# Shaping a minibinder against an EthD family reductase

Our target is an EthD family reductase from Actinomycetes.

Target sequence: MIRYIAVLRRRPGSTTEEFLAAWLGEHRALASALPHVRSVLFQPTANVPGIDQAYDGVGFLDFDSVEDLRRSLASEEALALRAHTATFAEPGSAVRVVVDPGLGSAPERPRRPTESS

We begin with a helical minibinder of 92 residues.

Starting sequence: SSLAEAVAAAIEQVQEQLAEADDSSENADLQYDALLELVDAALYVVKHRREEEAENGGEDIEEIDQLLKSLRELKREVKRQQQRARRARRRQ

The site on the target is a helical stretch from R70 to T87, bordered by loops carrying R11 and E90 to S93. Our binder lays its first two helices against it. Every structure here is a computer model, and every binding outcome is a prediction drawn from those models, with nothing measured.

## Around the target's helical face

Our first candidate changes Q to N at position 17 and A to F at position 41, and the pair is predicted to be strongly beneficial. On helix 1, Q17 had no steady partner, whereas N17 hydrogen-bonds to the target's R11. On helix 2, A41 only grazed the target, whereas the F41 ring lies against A78, L79 and R82, plausibly filling a gap.

Helix 1 also trades contacts: L3 loses E76 and Q13 loses its hydrogen bond to A83, while A6 gains L79, Q13 gains T87 and E20 forms a salt bridge with R11. We cannot divide the credit, and both changes enter the working design.

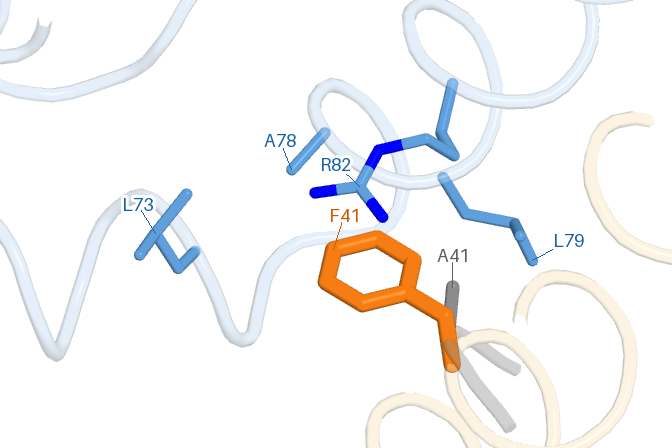
A to F at position 41 near L73, A78, L79 and R82, with the old side chain gray, the new one orange and target residues blue. The close-ups each come from a single predicted structure, whose polar contacts are dashed; the discussion ignores those that don't recur across predictions.

D to S at position 33 is predicted to be neutral. Neither side chain has a lasting target contact, so we keep D33.

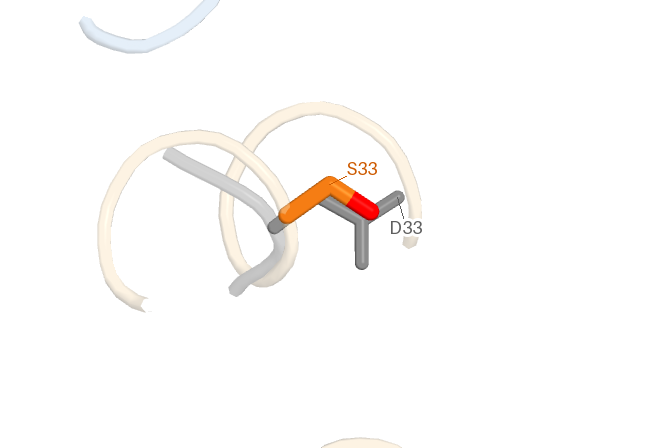
D to S at position 33, with no target residue close enough to draw.

Now take N to D at position 17, A to M at 34, V to M at 45 and R to Q at 49. The prediction is strongly deleterious, and no reliable pose emerges. The old residues touched the target's R11, P91, the A74/S75/L79 patch and E76, respectively. Glutamine cannot keep the salt bridge to E76, and the methionines may crowd the interface, but we cannot single out a cause.

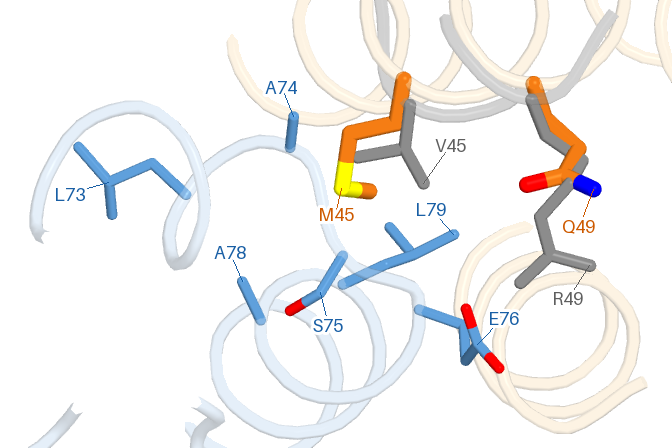
V to M at position 45 and R to Q at 49, overlaid on the earlier pose near A74, S75, E76 and L79.

For Q to E at position 31, we get a neutral prediction. The glutamate rests more fully on the target's P91 but brings negative charge near E90, and the N17 bond to R11 and the A6 contact with E76 disappear. Gains and losses may cancel; Q31 stays.

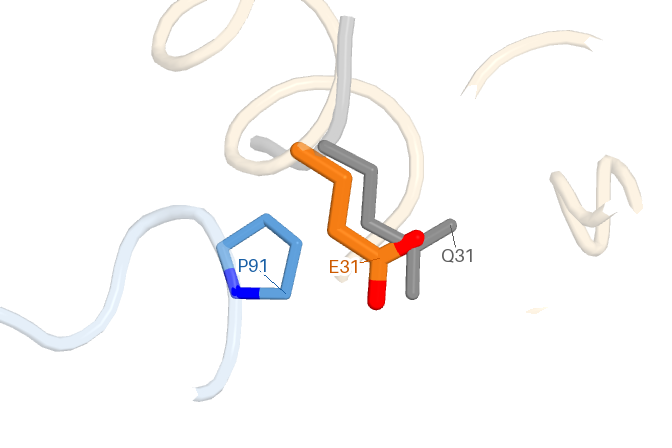
Q to E at position 31 beside P91.

E to Y at position 20, with F to E at position 41, is predicted to be highly deleterious. Y20 gives up the salt bridge to R11. E41 makes one with the target's R82 but loses the ring's contacts with A78 and L79. That bridge, even with L3 regaining E76, apparently cannot repay the losses.

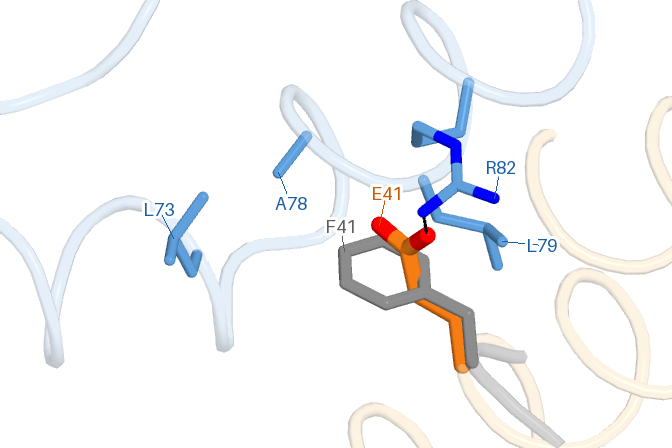
F to E at position 41 near L73, A78, L79 and R82.

Next come A to L at position 34, L to M at 38, F to P at 41 and H to M at 48, together predicted to be strongly deleterious. The originals covered the target from A74 to P91, and the model now cannot place the binder with confidence. Proline is a natural suspect, since it removes the ring and tends to break helices, though it is not tested alone.

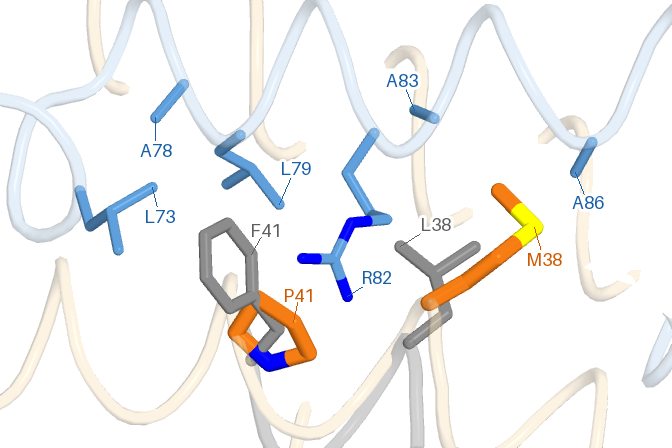
F to P at position 41 and L to M at 38, overlaid on the earlier pose near L79, R82 and A83.

Changing L to R at position 3, V to A at 7, N to H at 17 and A to L at 42 also gives a strongly deleterious prediction, with no dependable pose. L3 and V7 only brushed the target, but N17 bonded to R11 and A42 sat against L79. Disturbing those closer contacts could explain the result.

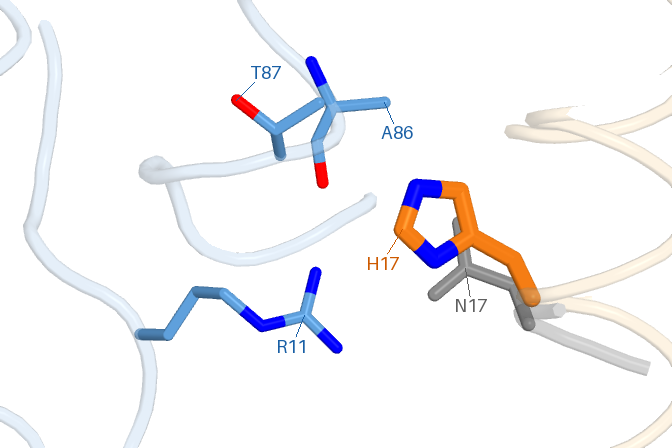
N to H at position 17, overlaid on the earlier pose near R11, A86 and T87.

A to W at position 42, on its own, is predicted to be severely deleterious. Alanine fitted against the target's L79; with tryptophan, the pose becomes uncertain. I infer there is little room here, which would also fit the leucine we just saw.

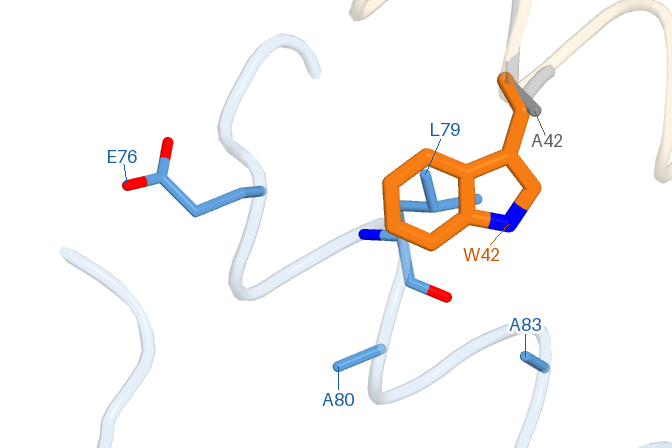
A to W at position 42, overlaid on the earlier pose near E76, L79, A80 and A83.

Consider L to F at position 3, E to Y at 20, E to M at 37 and L to I at 38. This candidate is predicted to be strongly deleterious and has no trustworthy pose. L3 and E37 offered little contact, but tyrosine again forfeits the R11 salt bridge, and isoleucine, branching nearer the backbone, may fit R82 and A83 less well than leucine.

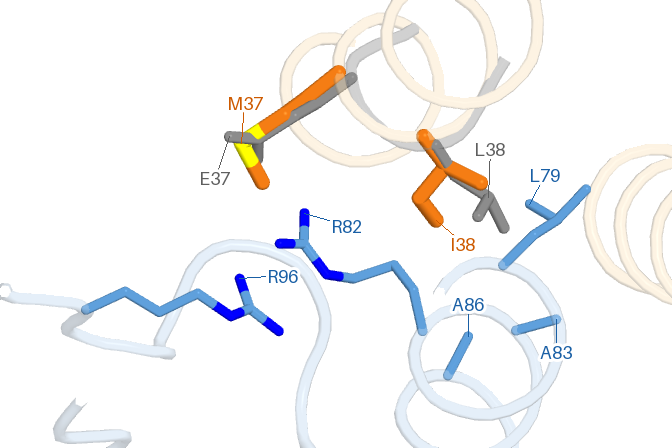
L to I at position 38 and E to M at 37, overlaid on the earlier pose near R82, A83 and R96.

## Along helix 1 and the interface rim

Y in place of A at position 9 is predicted to be beneficial. Alanine scarcely reached the target's A83, whereas tyrosine lies on A83 and H84, and the binder's Q13 now contacts A83 too. The ring probably covers surface that alanine left open. Y9 joins the working design.

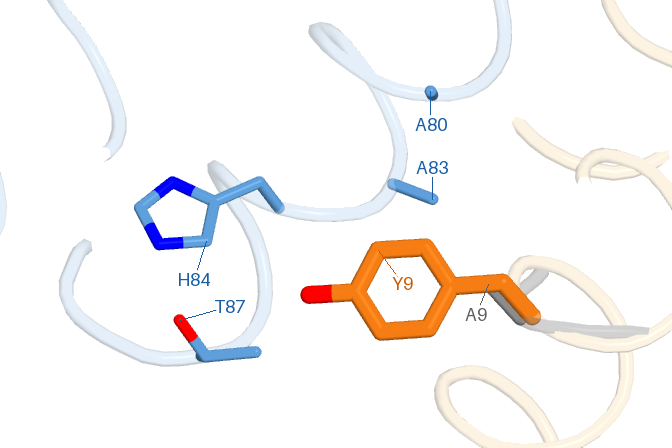
A to Y at position 9 near A80, A83, H84 and T87.

S to K at position 2 comes out neutral in the prediction. Lysine still touches the target's E76, but loses serine's hydrogen bond and forms no salt bridge despite the opposite charges. We keep S2.

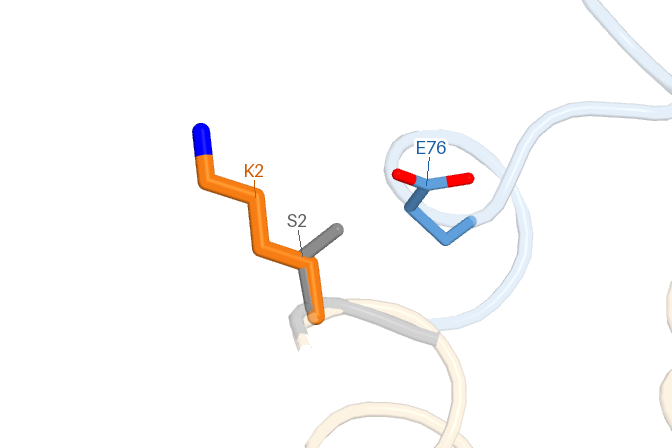
S to K at position 2 beside E76.

Pairing V to I at position 7 with Y to A at position 44 is predicted to be deleterious. I7 makes fuller contact with the target's L79, and F41 picks up L73, but A44 no longer reaches A74. Losing the tyrosine's coverage likely outweighs those gains.

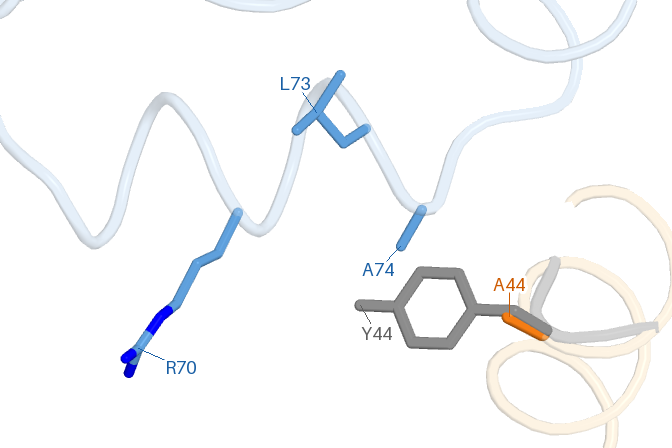
Y to A at position 44 near R70, L73 and A74.

With L to K at position 30, the predicted effect is neutral. Leucine skimmed the target's G92; lysine rests on it and hydrogen-bonds to its backbone. Such a bond may be worth little when water can substitute, and L30 remains.

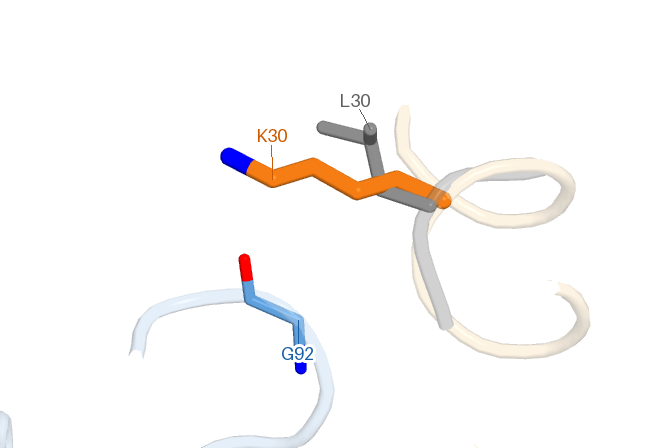
L to K at position 30 beside G92.

## Helix 3 and the binding helices

E to R at position 62 is likewise predicted to be neutral. Neither residue at this helix 3 position engages the target, so E62 stays.

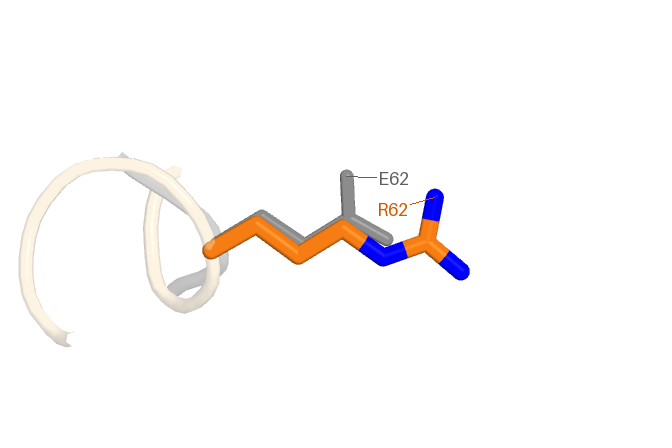
E to R at position 62, with no target residue near enough to show.

Here we combine E to R at position 5, Q to V at 13, A to G at 34 and L to M at 67, and the prediction is beneficial. Positions 5 and 67 have no steady target contact before or after. Q13 touched A83 and T87, while V13 sits on A86 and T87, which suit a compact nonpolar side chain. G34 keeps only a glancing contact where alanine rested on P91.

The binder's N17 gains a hydrogen bond to the A86 backbone, and N27 and Q31 bond to E90, although V45 loses S75. Smaller side chains may let the loop approach, but no change is isolated. All four pass into the working design.

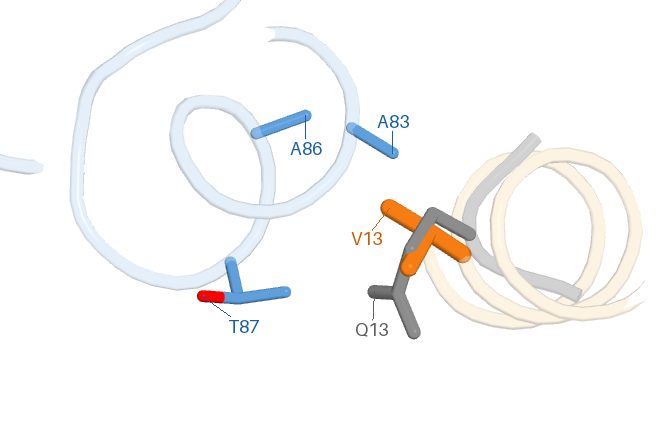
Q to V at position 13 near A83, A86 and T87.

A to R at position 10 is predicted to be strongly deleterious. Alanine lay against the target's L79; arginine keeps that contact, bonds to the L79 backbone and reaches A83. Other contacts appear too, but the binder's L38 loses A83, A42 loses L79 and S2 sits less closely on E76. The long, charged side chain seems to disrupt a snug nonpolar fit.

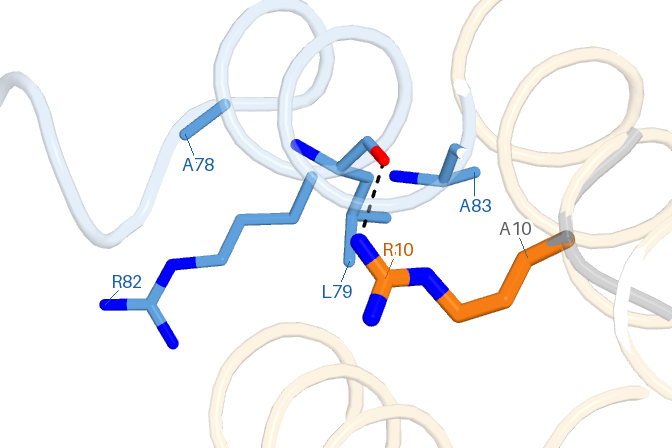
A to R at position 10 near A78, L79, R82 and A83.

## What this target asks of a binder

The best design overall carries R5, Y9, V13, N17, G34, F41 and M67. It has a confidently modeled interface and is predicted to bind far better than the start.

Final sequence: SSLARAVAYAIEVVQENLAEADDSSENADLQYDGLLELVDFALYVVKHRREEEAENGGEDIEEIDQMLKSLRELKREVKRQQQRARRARRRQ

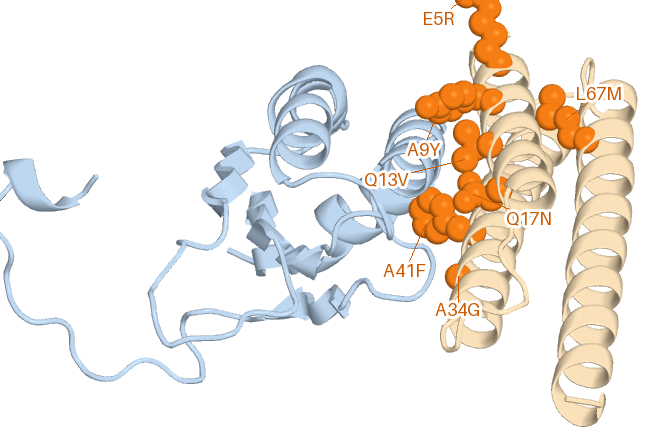
The final complex, with the target pale blue, the binder pale orange and side chains that differ from the start as orange spheres.

The predictions favor a nonpolar center around the target's L79 and A83, with alanine at binder positions 10 and 42 and broader side chains nearby: Y9, L38, F41 and Y44. V13 covers A86 and T87, while V45 and H48 meet A74. At the edges, they favor N17 and E20 facing R11, N27 and Q31 facing E90, and S2 and R49 facing E76, though much of this evidence comes from grouped changes.

They argue against bulk at positions 10 and 42, against giving up the rings at 41 and 44, and against sacrificing the salt bridges at 20 and 49. In these models, an extra polar contact is worth little if it costs the close fit at the center.